Researcher: The target is a TIGR02450 family Trp-rich protein from Pseudomonadota.

Its sequence: MRRLNPAKLLLSKWTAVAPQHKEKHFIVTRLIADPDDEAVIVEVELEAVHSRRSWVLPWRELTNAEVWKQGWC

The starting nanobody, numbered sequentially: QLQLVESGGGLVQAGGSLRLSCTASGRASAMGWFRQGPGKEREFVARILWLDGDTYYADSVKGRFTISRDNAKNTLYLQMNSLKSEDTAVYYCAAALFSYRGSEDVYGSWGKGTRVTVSS

In silico complex, binder last:
């Protein structure tokens, strides 16, 4: 698994290794802090470039290189 | 698309147990089970987040079904205990880049299903 600094994920670009729904390229559009501790990022909002659909997910899911490649490949 | 192959379905008496398996051709962020009973729409059963093992269950199966995975075998499991006739369905394995709940449209890879019949 890759190491990431969640505080630096905003606007980072990602590629799904096995794309679904013709959604291959993504960008982080928002960082979401723990409501009890604004210094701790727990989730990100990830938006598919093609469809503009977005999801909120734990940022640690991006550490899995078997699912996500960093950058638009 | 991931290739997903379910197995372990069959005929079982009410109150019995059955374990379903699903072998995947690669990794996903989330994997889960859906089911479609006779004359019904496909409904969510359970999902697991692959990295941390976090689980989420439909209310109708909570406490009776357990979802798990074997990382080395790239295999998803569903242990079904205390089966009821209402659990009769074709069970589908599914995989997604994301999933927090039972939203079917998030799952982009699907198996062909395995039939479970619960007799009274």
């Amino acid at each position: 698994m890759r190491r990431l600094n969640p505080a630096k994920l905003l606007l980072s670009k990602w590629t799904a290794v096995a794309p679904q729904h013709k959604e291959k390229h993504f960008i982080v559009t928002r960082l979401i802090a723990d409501p009890d501790d604004e210094a701790v990022i727990v989730e990100v909002e990830l938006e598919a470039v093609h469809s503009r659909r977005s999801w909120v997910l734990p940022w640690r899911e991006l550490t899995n290189a078997e699912v996500w490649k960093q950058g638009w490949c | 698309q991931l290739q997903l192959v379910e197995s372990g379905g069959g005929l079982v008496q009410a109150g019995g147990s059955l374990r379903l398996s699903c072998t995947a051709s690669g990794r996903a962020s989330a994997m889960g089970w859906f089911r479609q009973g006779p004359g019904k729409e496909r409904e969510f059963v359970a999902r697991i987040l692959w990295l941390d093992g976090d689980t989420y269950y439909a209310d109708s199966v909570k406490g009776r079904f357990t979802i798990s995975r074997d990382n080395a075998k790239n295999t998803l499991y569903l242990q079904m205990n205390s089966l009821k006739s209402e659990d009769t369905a074709v069970y589908y394995c599914a995989a997604a880049l994301f999933s927090y709940r039972g939203s079917e449209d998030v799952y982009g890879s699907w198996g062909k299903g395995t039939r479970v019949t619960v007799s009274s």

Modeller: All structures and outcomes here are computed predictions, untested by experiment.

Researcher: The first trial makes S29F and Y107L in the binder, which starts without a reliable pose to assign contacts from. Do they leave binding unchanged?

Modeller: No, predicted binding goes down. The variant has no reliable pose either, so contacts cannot explain the drop.

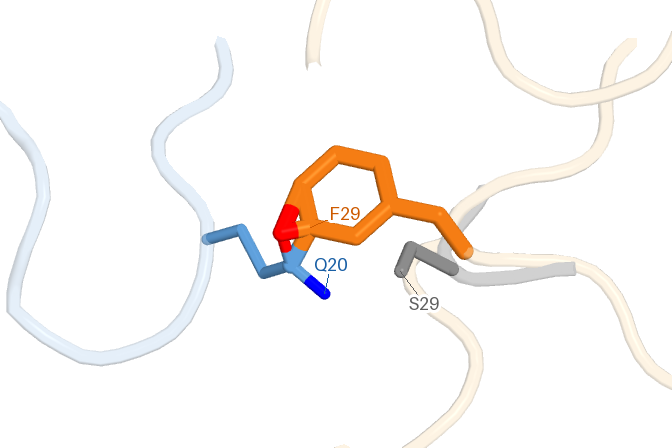
Binder edit S29F near target Q20, with the old binder laid onto the new pose, the old side chain gray, the new orange and the target blue. Only one of the repeated predictions is pictured each time, with dashes for its possible hydrogen bonds; only those that persist from model to model count as bonds in the text.

Researcher: Would L49N and G108Q, adding two amides to the starting binder, count as affinity-maturing?

Modeller: No, they erode predicted affinity, and the binder's placement remains uncertain.

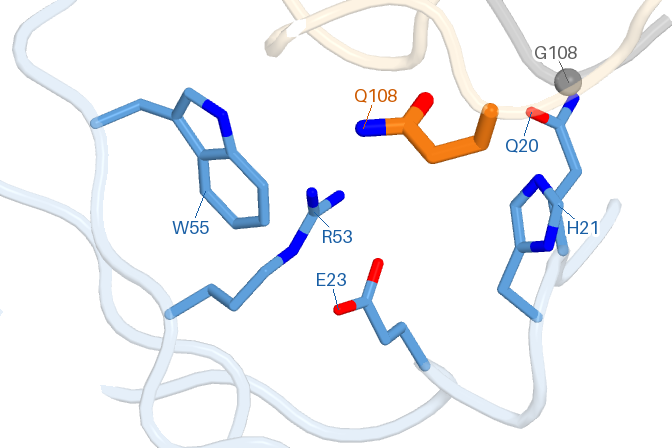
Binder edit G108Q with target Q20, H21, E23, R53 and W55.

Researcher: What is the expected outcome of Y100F and G108P, which remove a hydroxyl and constrain the binder's backbone?

Modeller: Probably diminished binding, with no dependable pose to show why.

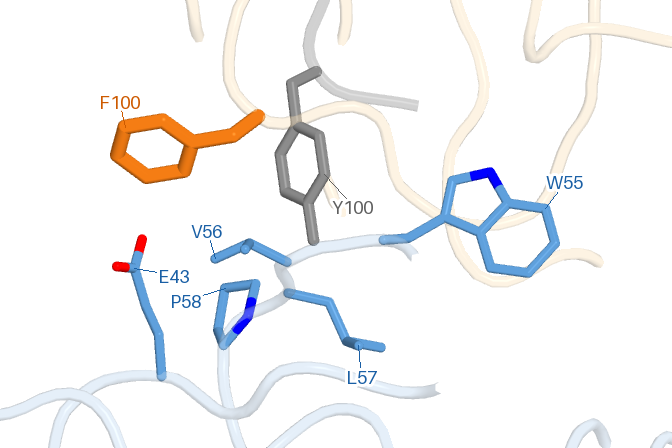
Binder edit Y100F with target E43 and W55 to P58.

Researcher: L51S and L97H swap two binder leucines for more polar residues. Does that lose or gain affinity?

Modeller: It is predicted to lose affinity. Giving up hydrophobic surface may be costly, but there are no trustworthy contacts to confirm that.

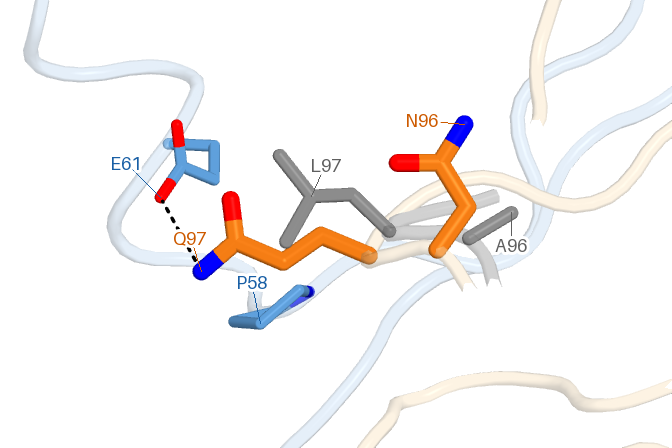
Binder edits L97Q and A96N with target P58 and E61.

Researcher: Characterise the binding outcome of A96N and L97Q, the trial immediately before that leucine pair, which puts amides at neighbouring positions of the starting binder.

Modeller: Impaired binding is predicted, again without a settled pose. Both this pair and L51S with L97H make position 97 more polar, though neither isolates it.

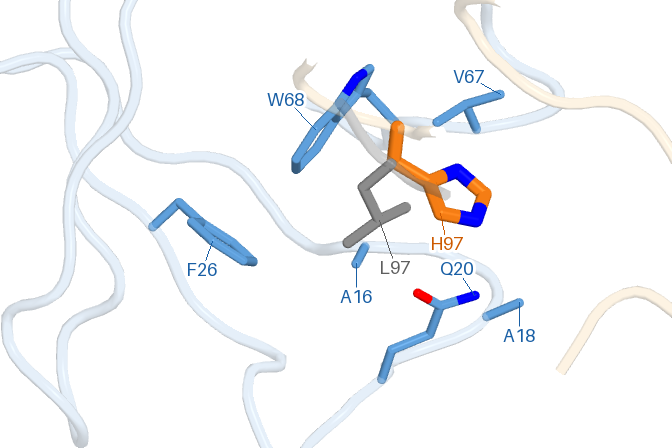
Binder edit L97H with target A18, Q20, F26 and W68.

Researcher: Does pairing Y100F with G108Q leave binding unchanged?

Modeller: No, modelled binding goes down, and the pose is still unresolved.

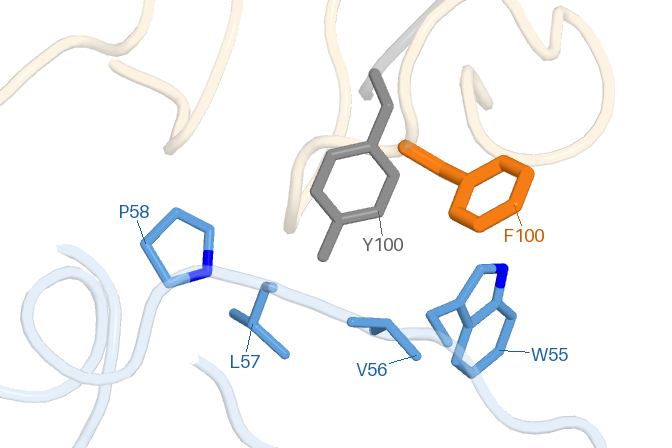
Binder edit Y100F with target W55 to P58.

Researcher: Would A28G and Y100K, adding flexibility and a positive charge to the starting binder, mature affinity?

Modeller: No, predicted affinity stays about flat, and no clear pose emerges. The starting sequence remains the best design so far.

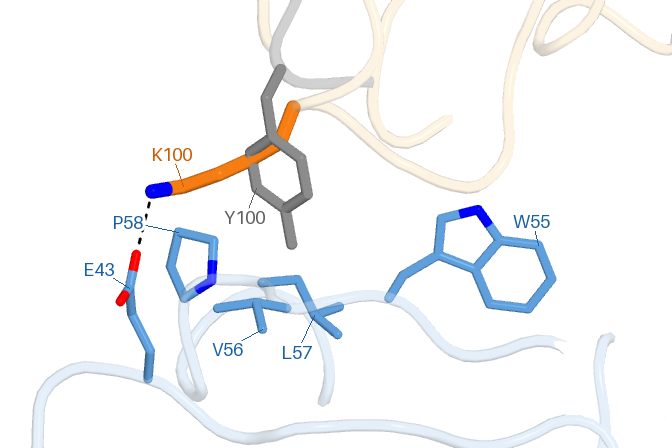
Binder edit Y100K with target E43 and W55 to P58.

Researcher: What is expected of S29V and A30V, which replace two small residues in the binder's first variable loop?

Modeller: Probably much improved binding, making this the best design so far. There is now a defined pose, in which binder V29 rests against target L57 and E61, while binder V30 makes no lasting contact. Valine plausibly suits the leucine and the hydrocarbon part of the glutamate better than serine does. V30 could still help by shaping the loop.

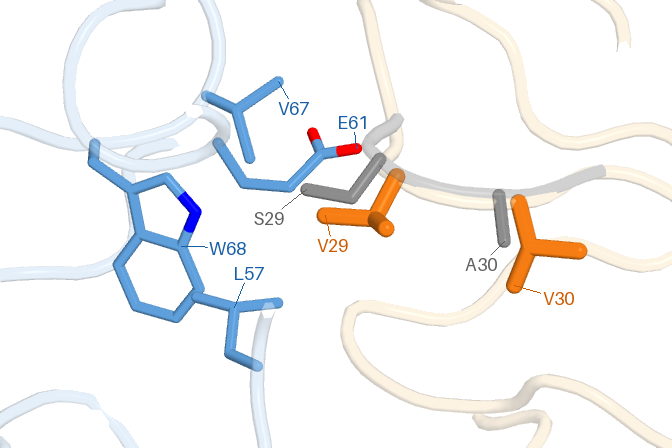
Binder edits S29V and A30V with target L57, E61, V67 and W68.

Researcher: In that design, binder V106 lies against target W55, and the backbone of binder G108 hydrogen-bonds to target Q20. Does V106S with G108N lose or gain affinity?

Modeller: It loses a great deal of predicted affinity, and the pose becomes uncertain. Serine offers less surface to the tryptophan ring, and asparagine may disturb a backbone shape that glycine allows. Either could be responsible.

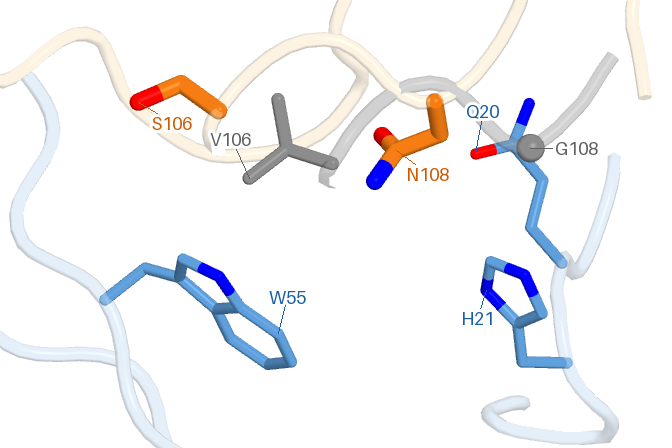
Binder edits G108N and V106S with target Q20, H21 and W55.

Researcher: Binder A28 only grazes target V67, as binder A96 does target Q20. Characterise the outcome of A28S with A96G.

Modeller: Improved binding is predicted, and both edits are carried forward. The new residues make the same light contacts, and binder A95 loses its backbone hydrogen bond to target Q20, so the contacts do not explain the gain.

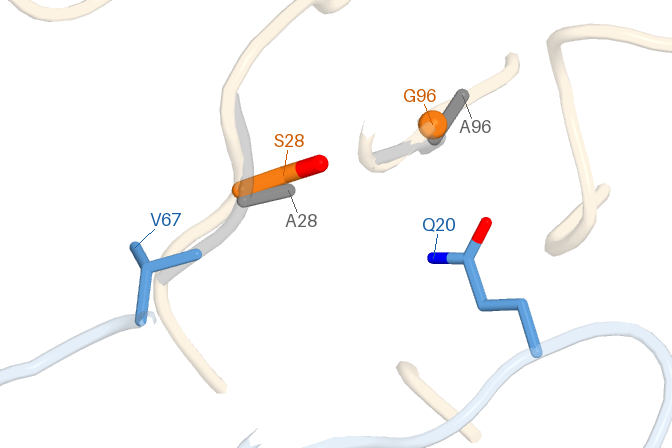
Binder edits A28S and A96G with target Q20 and V67.

Researcher: Binder L49 has no consistent target contact, while binder Y100 leans on target V56. Do L49F and Y100K leave binding unchanged?

Modeller: No, predicted binding goes down, so the pair is dropped. Neither new residue holds a contact with the target. Losing the tyrosine's packing may matter, or the bulkier phenylalanine may disturb the binder's own structure.

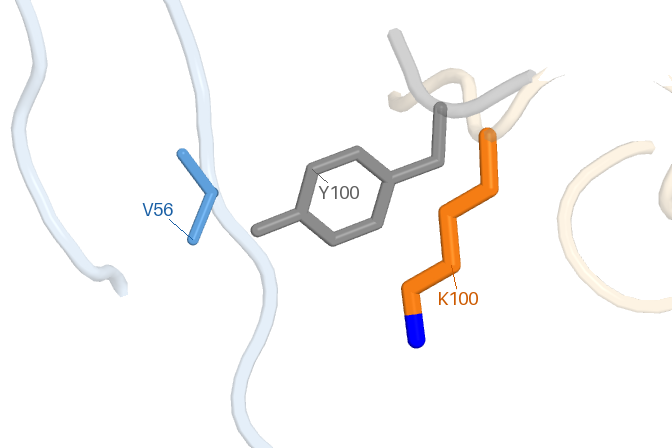
Binder edit Y100K with target V56.

Researcher: Binder A95 now just brushes target Q20, to which binder G108 keeps its backbone bond. Would A95T with G108L be affinity-maturing?

Modeller: No, it sharply erodes computed affinity, leaving no reliable pose. Both edits add bulk near target Q20, so crowding is a reasonable guess.

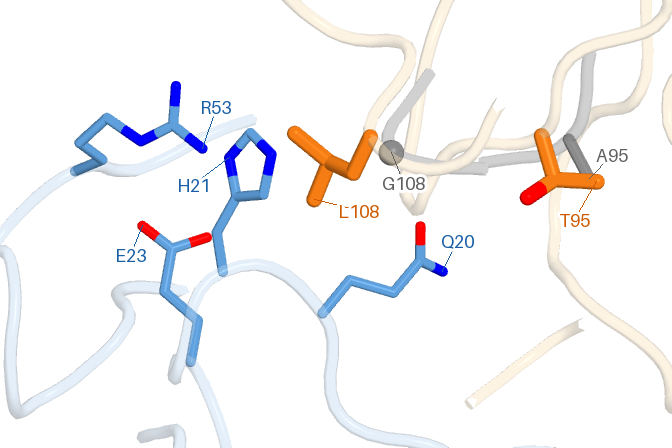
Binder edits G108L and A95T with target Q20, H21, E23 and R53.

Researcher: What is the expected outcome of Y100K with D105E? Binder Y100 lies against target V56, and binder D105 only skims target H21 and W55.

Modeller: Probably improved binding, and this becomes the best design so far. Binder K100 gives up the V56 contact, but binder E105 now packs against target W55. Glutamate's extra methylene may provide the reach to lie along the ring. Since Y100K brings no gain in its other pairings, D105E is the likelier contributor, though it is never tried alone.

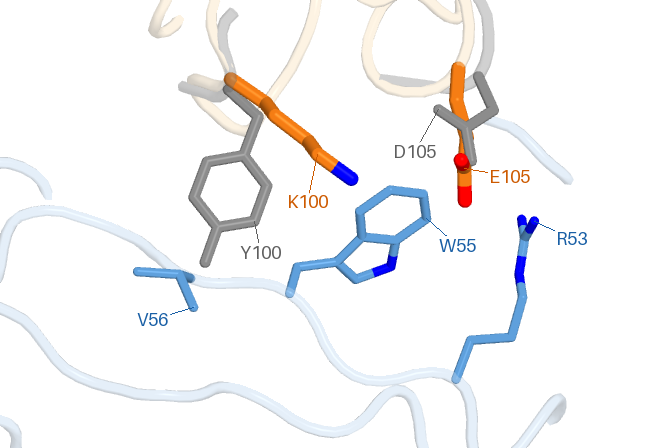
Binder edits D105E and Y100K with target R53, W55 and V56.

Researcher: Binder S28 grazes target V67, and binder V29 nestles against target L57, E61 and W68. Does reverting them with S28A and V29S lose or gain affinity?

Modeller: It loses heavily in predicted affinity, so S28 and V29 stay. Binder A28 keeps the faint V67 contact, whereas binder S29 only skims target L57, E61, V67 and W68. That suggests serine is too small and polar to fill the valine's place, although the edit at 28 may share the cost.

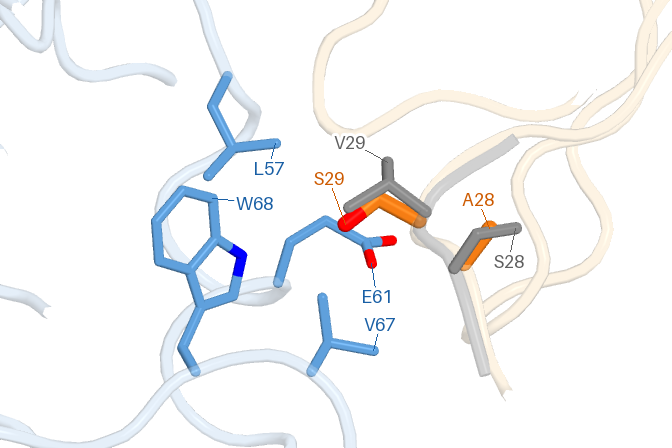
Binder edits V29S and S28A with target L57, E61, V67 and W68.

Researcher: Binder R27 packs against target E66 and forms a salt bridge with it, while binder G108 bonds to target Q20. Characterise the outcome of R27N with G108L.

Modeller: Severely impaired binding is predicted, with no dependable pose. Neutral asparagine cannot keep the salt bridge, but that cost cannot be separated from the effect of G108L.

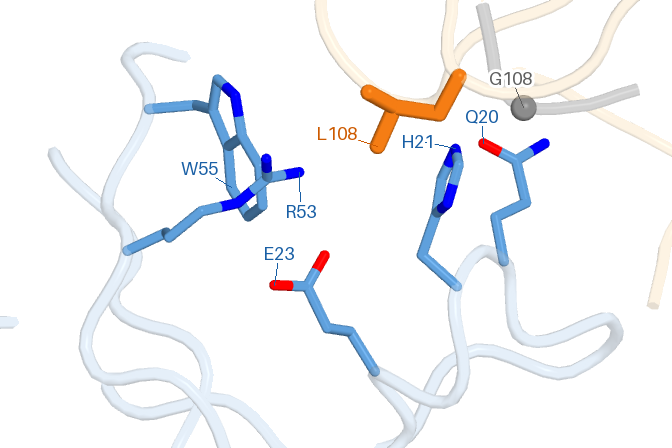
Binder edit G108L with target Q20, H21, E23, R53 and W55.

Researcher: Binder G96 lightly touches target Q20, the hydrogen-bond partner of binder G108. Do G96L and G108L leave binding unchanged?

Modeller: No, modelled binding falls steeply and the placement becomes unclear. Two leucines may crowd a spot where glycines let the backbone come close to the target.

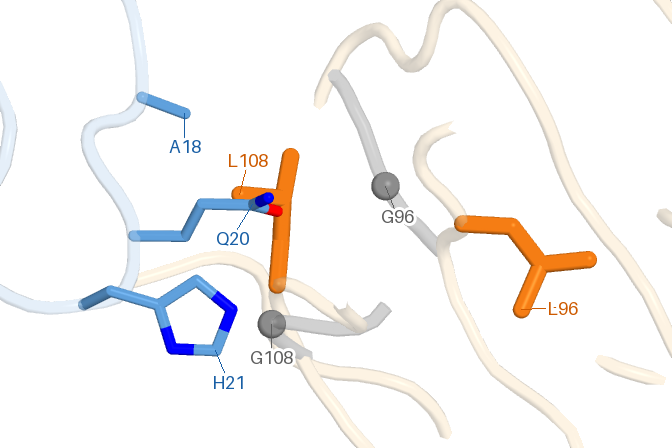
Binder edits G108L and G96L, laid onto the earlier design's pose, with target A18, Q20 and H21.

Researcher: Would V29T with G108L mature affinity? Binder V29 sits against target L57, E61 and W68, and binder G108 has its backbone bond to target Q20.

Modeller: No, predicted affinity erodes greatly, and no convincing pose remains. Threonine keeps valine's shape but brings a hydroxyl to a largely nonpolar patch. Every variant with G108L suffers a large predicted loss, however, so this says little about threonine itself.

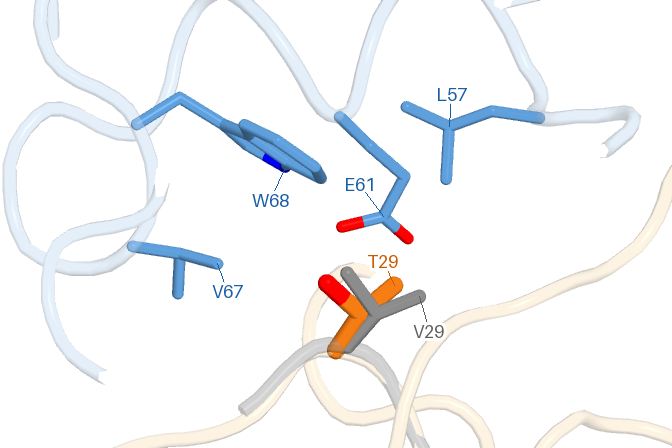
Binder edit V29T, laid onto the earlier design's pose, with target L57, E61, V67 and W68.

Researcher: Which design is best overall?

Modeller: The one carrying A28S, S29V, A30V, A96G, Y100K and D105E. It is predicted to bind far better than the start, with moderate confidence in its interface.

Its sequence: QLQLVESGGGLVQAGGSLRLSCTASGRSVVMGWFRQGPGKEREFVARILWLDGDTYYADSVKGRFTISRDNAKNTLYLQMNSLKSEDTAVYYCAAGLFSKRGSEEVYGSWGKGTRVTVSS

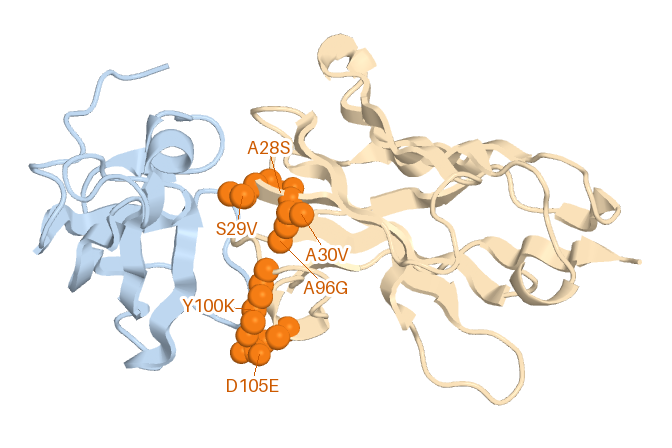
The whole final complex, with the target pale blue, the binder pale orange and side chains that differ from the start as orange spheres.

Researcher: What does this target want from a binder?

Modeller: The predictions favor nonpolar packing on the target's L57, W68 and W55. A compact hydrophobic side chain such as valine suits binder position 29, while variants carrying serine or phenylalanine there fare worse, though always alongside another edit. The aromatic ring of binder F98 meets target F26, L46, W55, L57 and W68, but no trial tests it. Binder V106 and E105 both cover target W55, suggesting that these positions need enough hydrocarbon to reach the ring.

They also favor a close backbone approach to target Q20, which hydrogen-bonds to the backbones of binder L97, V106 and G108. Binder L97 additionally packs against target Q20 and W68. Around this core, the positive charge of binder R27 pairs with target E66, and binder L51 rests on target M1, R60 and E61. At the binder's N terminus, Q1 makes a backbone-to-backbone hydrogen bond with target P19, and L2 lies against target A18. The contact between binder Y100 and target V56 appears dispensable.

The predictions argue most consistently against replacing binder G108, since every pair that puts glutamine, proline, asparagine or leucine there does worse. More tentatively, they discourage added bulk at binder positions 95 and 96 and polar replacements at 29, 51, 97 and 106. Because all edits come in pairs, each preference for a single position remains an inference.